Mutations in a minibinder designed against a hemerythrin-like protein

The target is a hemerythrin-like domain-containing protein from Bacillota, possibly represented here by a single domain.

Target sequence: MNTIQILVNEHDNIKKVLKVIRKICVAIVEGKEIPHDDLVSIIDFIRNYADKYHHGKEEDMLFKDMESELTDKIGNGPVQGMLIEHDWGRGFVRDLEVALKAYKEGSNDVKVDVIANAMGYANLLEKHIFKEDNMLFKYAERNLKKETMNKLDRQFKEYEENNEHIQTKEKYIRLVEELEKKYM

Its binding site is almost entirely helical and draws on two stretches, K73 to W88 and K127 to N143. The 67-residue binder meets it with two helices and the loop between them.

Starting binder: MTEKERAWAPVRRAFKRFLSILDTAFTVASVNSPSGEGFTDEQAEAAFRLISDALEAYRKPERRFLS

The predicted pose of the binder on its target:
Amino acid sequence: MNTIQILVNEHDNIKKVLKVIRKICVAIVEGKEIPHDDLVSIIDFIRNYADKYHHGKEEDMLFKDMESELTDKIGNGPVQGMLIEHDWGRGFVRDLEVALKAYKEGSNDVKVDVIANAMGYANLLEKHIFKEDNMLFKYAERNLKKETMNKLDRQFKEYEENNEHIQTKEKYIRLVEELEKKYM
Amino acid sequence: MTEKERAWAPVRRAFKRFLSILDTAFTVASVNSPSGEGFTDEQAEAAFRLISDALEAYRKPERRFLS
Repeated sequence: MNTIQILVNEHDNIKKVLKVIRKICVAIVEGKEIPHDDLVSIIDFIRNYADKYHHGKEEDMLFKDMESELTDKIGNGPVQGMLIEHDWGRGFVRDLEVALKAYKEGSNDVKVDVIANAMGYANLLEKHIFKEDNMLFKYAERNLKKETMNKLDRQFKEYEENNEHIQTKEKYIRLVEELEKKYM
Repeated sequence: MTEKERAWAPVRRAFKRFLSILDTAFTVASVNSPSGEGFTDEQAEAAFRLISDALEAYRKPERRFLS
């Protein structure tokens, strides 16, 4: 699998969790209890799989090469826009975690903040992934030098073969399967 | 509204405009290929230049005064 296919496959796992987030929020609106432990697990998934594992490859590898090679042709708006959206996602997760802790401590009026930040993350990432999958990554694959793409493929292979990263991937794919079984 | 808040309003508007253009330009370029065939490099580059121009406008708010 090449660099782009690896990232797109990881987007498929992330999108599954975004659907679970929506199902959870719909249930809360319909009167179900906030599933605290599942939302804590989702925050863990977002921080360690979607952000550290997945966005780390984008930010540290693919996007650096895109800025180096493509900025003269397209400017830096597309890459900087994606980086801004990654940071915005981190903000939603942080505020979701704060709201969850306050809710568990008895503050019932933060239930709306749990929903708002969970859906804020889900809506942001859904549009974000659409832009990457359908335009940005396709353009990059066609317009980065073949030499650059070959280097990225080697870097991604080394990343994917690292024992800690293998364990991370396996852990979070299993969590996705468990969440889907429960909510889908 | 404080003096600081008034000074930041143009910056906030520019940032909102950049985010709007970021989403719109990607969506328009994607829809121009409804069969799923994709887009030409020229279409993508036009969309990306719109995004980059909007980012520059955000970073240079003093250049946004219209007479």

All structures and binding effects described here are computed predictions, not measurements. Each trial mutates the binder and is compared with the parent, the best design up to that point.

Trial 1. E45→T changes a helix 2 glutamate that lies against target K73, I74 and Y139 and hydrogen-bonds to the tyrosine. The variant is a far poorer predicted binder and cannot be placed reliably on the target. Threonine is probably too short to keep these contacts, and its branched side chain suits helices poorly.

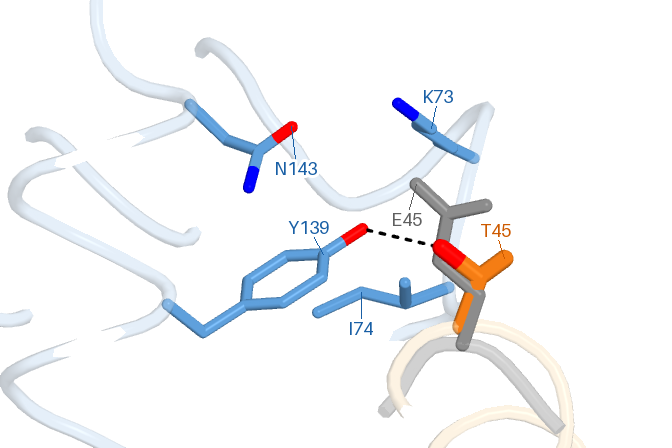
E45→T near target K73, I74, Y139 and N143, with the old side chain gray, the new one orange and target residues blue. Here and below, any dashes link polar atoms that lie close in one sampled model; the discussion ignores those that don't recur across predictions.

Trial 2. F48→L replaces a helix 2 ring that rests on target I74, P78, M135, L136 and Y139. The variant comes out behind in the prediction. Leucine keeps all these partners except L136, while helix 1 loses contacts with target M82, I84 and E85 and gains one with W88. The smaller side chain probably fills this hydrophobic patch less well.

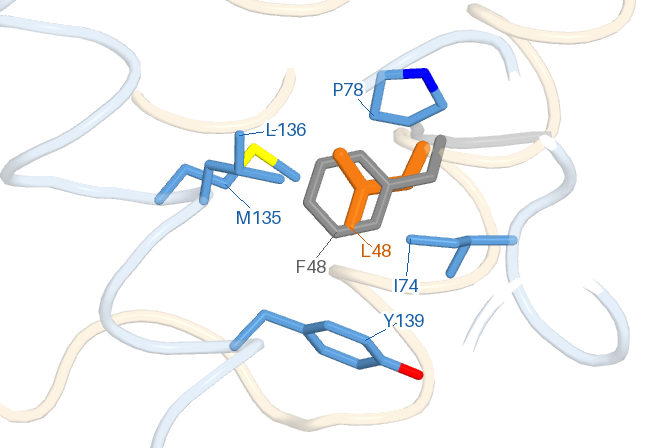
F48→L with target I74, P78, M135, L136 and Y139.

Trial 3. L19→F, F48→I and L55→I are made together. L19, in helix 1, touches target W88; F48 covers the hydrophobic patch; and L55, in helix 2, meets target N76, G77 and Q80. By the score the result is far inferior, with no dependable pose. Losing the ring at 48 may contribute, as with leucine, but the three effects cannot be separated.

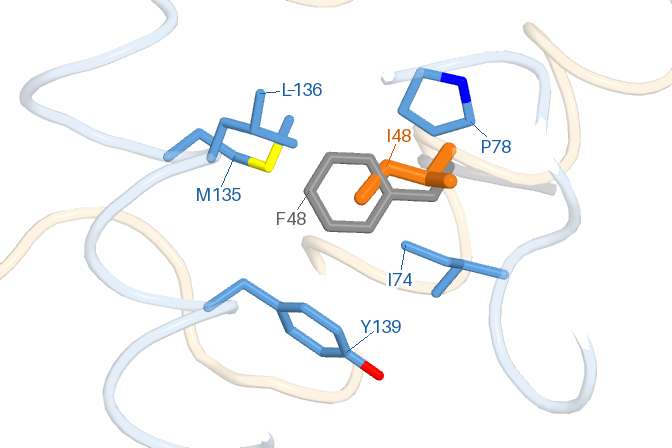
F48→I with target I74, P78, M135, L136 and Y139.

Trial 4. D23→F and T24→D in helix 1 accompany A44→S in helix 2. D23 forms a salt bridge with target K131 but sits near the like-charged E85, T24 has no steady partner, and A44 touches target Y139. The variant comes out far ahead in the prediction and becomes the parent. The pose shifts: F23 settles against target P78, M82, K131 and L136, while D24 contacts K127 and takes over the K131 salt bridge, though it too lies near E85. S44 stays on Y139. Binder K16 gains target I84 and W88, and binder S20 hydrogen-bonds to E85, as F18 and L19 lose their contacts. Covering nonpolar surface while keeping the salt bridge plausibly explains the gain, but no mutation is tested alone.

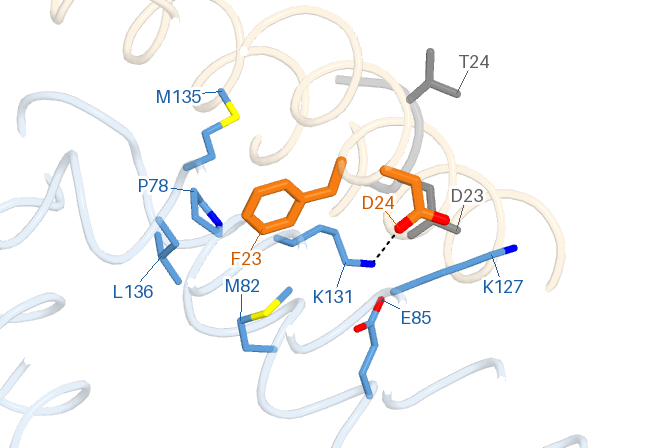
D23→F and T24→D with target P78, M82, E85, K127, K131, M135 and L136.

Trial 5. R17→E reverses a helix 1 charge that only grazes target W88. The prediction is essentially unchanged, and the parent stays. E17 leans on W88 while binder S20 loses that contact, so charge seems to matter little here.

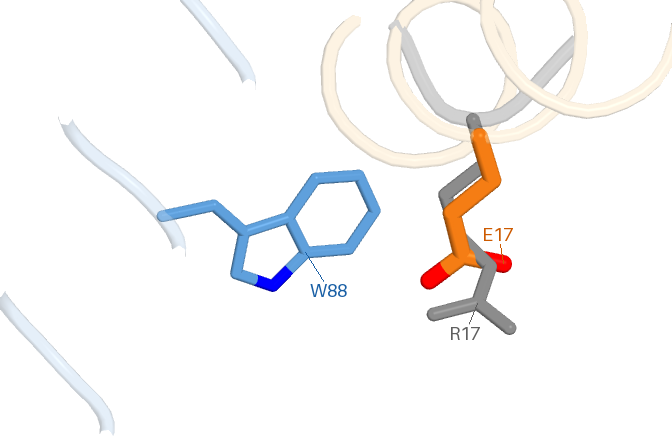
R17→E beside target W88.

Trial 6. R49→E replaces a helix 2 arginine that touches target K73 and hydrogen-bonds to the backbone of D72 and K73. Variant and parent are about level by the score, and the parent is kept. E49 only brushes target K73 and I74, and binder E45 loses K73, suggesting that these contacts contribute little.

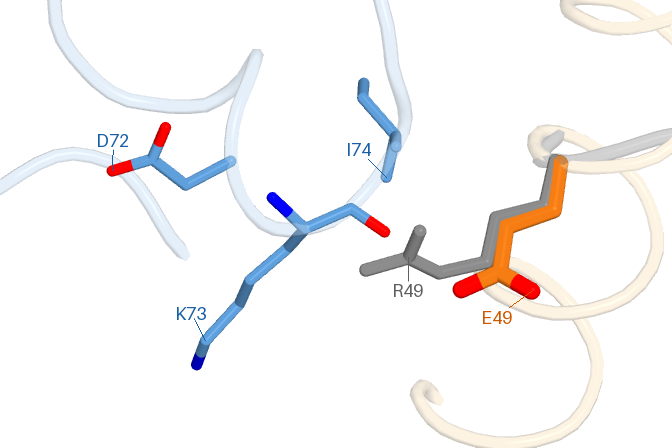
R49→E near target D72, K73 and I74.

Trial 7. F26→R and V31→L in helix 1 are combined with R49→E. F26 lies on target M135, V31 on F130 and N134, and R49 bonds to the backbone of D72 and K73. This is a far poorer predicted binder, with an uncertain placement. Since R49→E alone is neutral, suspicion falls on the charge introduced beside M135, the larger residue at 31, or both.

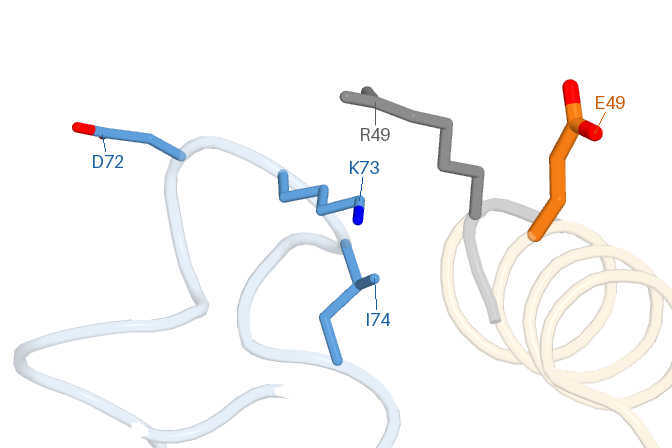
R49→E, one of three mutations, near target D72, K73 and I74.

Trial 8. F39→R changes the loop residue that rests on target M135. By the score the variant is inferior. Arginine finds no steady partner, and binder E45 loses target K73. The methionine probably needs a nonpolar neighbor that arginine cannot supply.

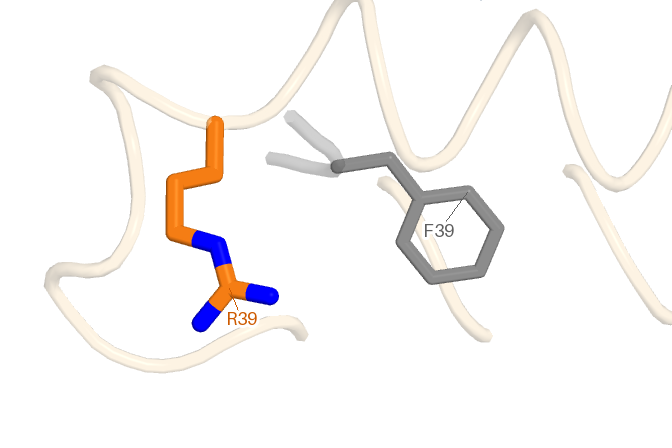
F39→R with the parent binder laid onto the new pose, where no target residue is close enough to be drawn.

Trial 9. S20→K replaces a helix 1 serine that hydrogen-bonds to target E85 and touches W88. Predicted binding stays about the same, and the mutation is not retained. Lysine reaches target E85, W88 and L124, but the lost hydrogen bond and the nearby positive charges of K127 and K131 may offset the added contact.

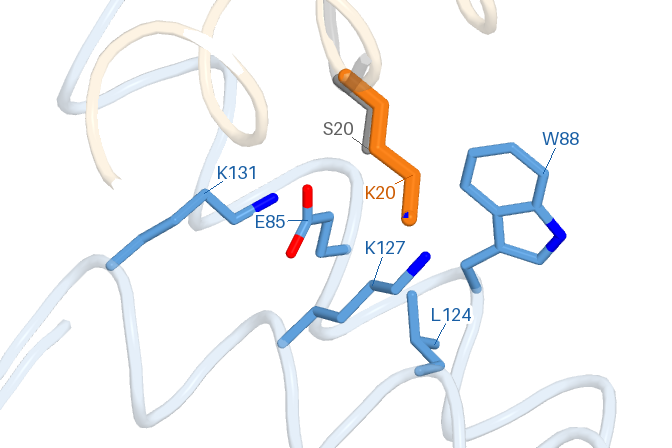
S20→K with target E85, W88, L124, K127 and K131.

Trial 10. K16→E alters a helix 1 residue lying against target I84 and W88. The variant is a better predicted binder and becomes the parent. Glutamate keeps both contacts and adds a hydrogen bond to W88, presumably accepting it from the indole NH, which lysine cannot do. That bond may account for the gain, even though binder I51 loses target P78 and L55 loses N76 and G77.

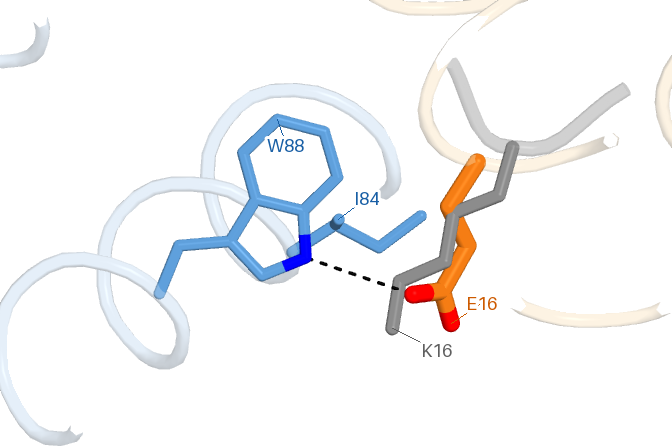
K16→E with target I84 and W88.

Trial 11. E45→G removes the side chain that meets target K73, I74 and Y139 and bonds to the tyrosine. The prediction puts the variant behind. Glycine scarcely reaches I74 and Y139, and binder D41 also loses Y139, although binder R59 gains a hydrogen bond to target Q80. As with threonine, lost reach and a less stable helix are likely causes.

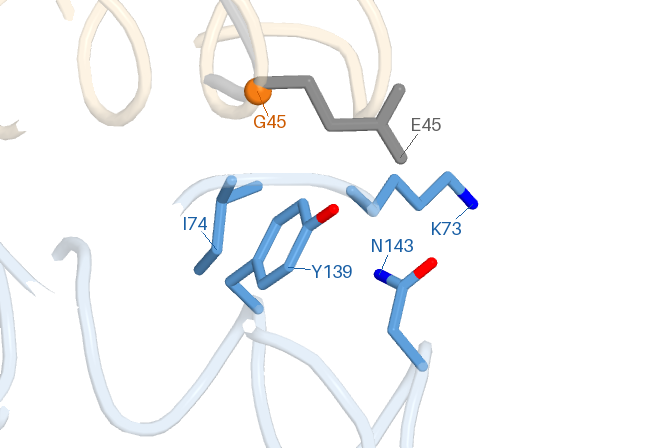
E45→G near target K73, I74, Y139 and N143.

Trial 12. T27→W in helix 1 joins D41→F and S52→F in helix 2. T27 touches target F130, K131 and M135. D41 lies on target Y139, forms a salt bridge with R142 and hydrogen-bonds to N143. S52 sits by target G75 and bonds to the backbone of I74, N76 and G77. The variant is far inferior by the score and yields no trustworthy complex. Large rings may crowd these sites and cannot reproduce the polar bonds, but no single mutation can be blamed.

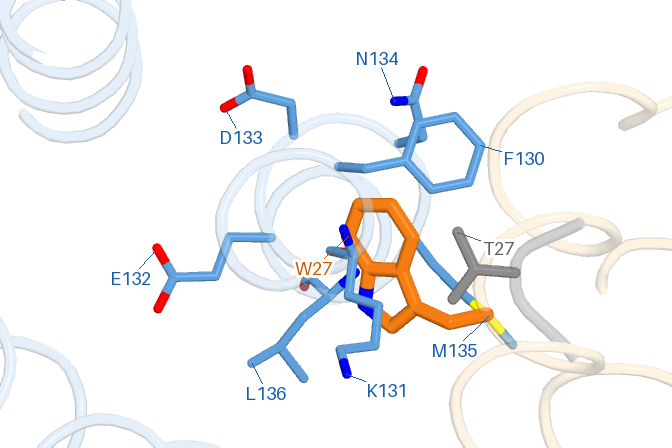
T27→W with target F130 through L136, the variant laid onto the parent's pose.

Trial 13. R17→I, F26→N and R49→E are made together. In this parent, R17 contacts target W88, F26 contacts M135, and R49 touches I74 and bonds to the K73 backbone. The variant falls far behind in the prediction, its pose unresolved. Positions 17 and 49 each tolerated glutamate earlier, which points tentatively to the lost ring at 26, although isoleucine at 17 is untested alone.

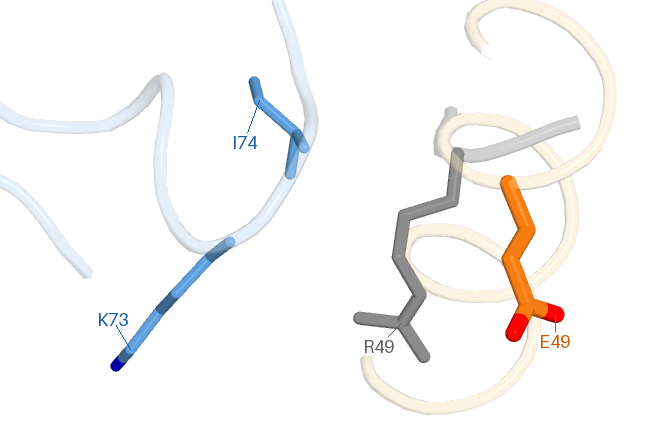
R49→E with target K73 and I74, the variant laid onto the parent's pose.

Trial 14. R59→H changes a helix 2 residue in marginal contact with target Q80. The score shows no appreciable difference, and the parent remains. Histidine has no steady partner, and binder E45 loses target K73. Position 59 appears peripheral.

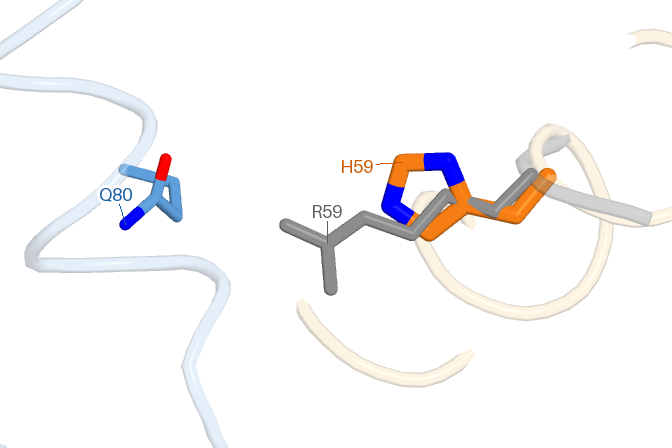
R59→H near target Q80.

Trial 15. F23→W, S44→P and I51→L are combined. F23 sits against target P78, M82, K131 and L136, S44 against Y139, and I51, in helix 2, against G77. The outcome is a far poorer predicted binder. W23 keeps those partners and adds target G81, but P44 only skims M135 and Y139, and L51 hardly reaches G77. Binder S20 gains a hydrogen bond to target K131 and binder E45 a salt bridge to K73, while E16 loses its bond to W88. Proline may distort helix 2, though its effect is not isolated.

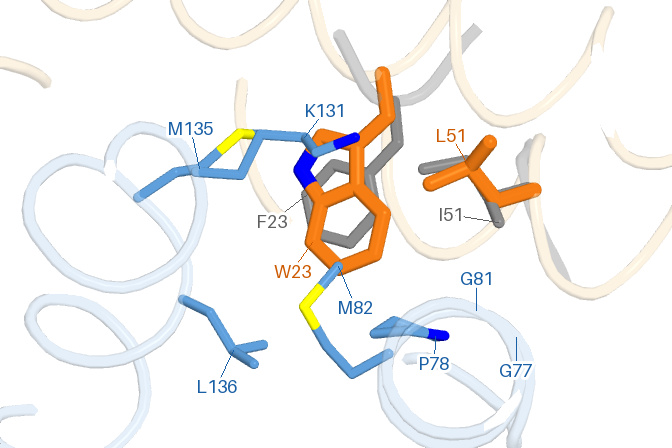
F23→W and I51→L with target G77, P78, G81, M82, K131, M135 and L136.

Trial 16. E16→K, F26→E and S52→A are made together. E16 touches target I84 and bonds to W88, F26 lies on M135, and S52 bonds to the backbone of I74, N76 and G77. The variant is far inferior by the score, and no convincing pose emerges. It undoes the favorable mutation of trial 10, puts a charge beside M135 and removes the serine hydroxyl, all of which may contribute.

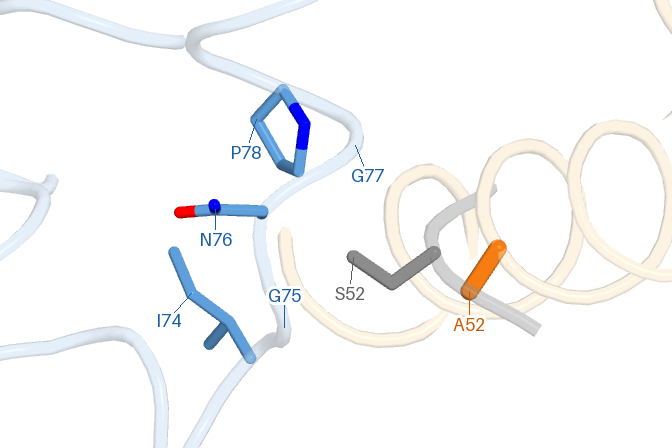
S52→A with target I74, G75, N76, G77 and P78.

The best design is the trial 10 variant, carrying K16→E, D23→F, T24→D and A44→S. It is a far better predicted binder than the starting design, and its interface is modelled with confidence.

Final binder: MTEKERAWAPVRRAFERFLSILFDAFTVASVNSPSGEGFTDEQSEAAFRLISDALEAYRKPERRFLS

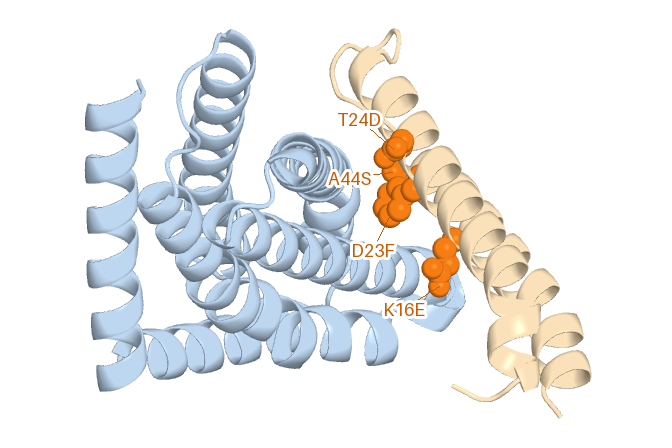
The final complex, with the target pale blue, the binder pale orange and side chains that differ from the start as orange spheres.

The predictions favor a binder that covers the target's nonpolar surface with phenylalanines: F48 on the patch from I74 and P78 to Y139, F39 on M135 and, on the evidence of combined mutations only, F23 by M82 and L136 and F26 on M135. Around this core they favor glutamate at binder positions 16 and 45, hydrogen-bonding to target W88 and Y139. Less certainly, they favor binder aspartates at 24 and 41, paired with target K131 and R142, and a small hydroxyl at 52 for the backbone around G75. Binder positions 17, 20, 49 and 59 tolerate the single substitutions tried. Best avoided are shorter side chains at 45 and 48, charged or polar replacements for the rings on M135 and, tentatively, bulky rings at 27, 41 and 52 or proline within helix 2.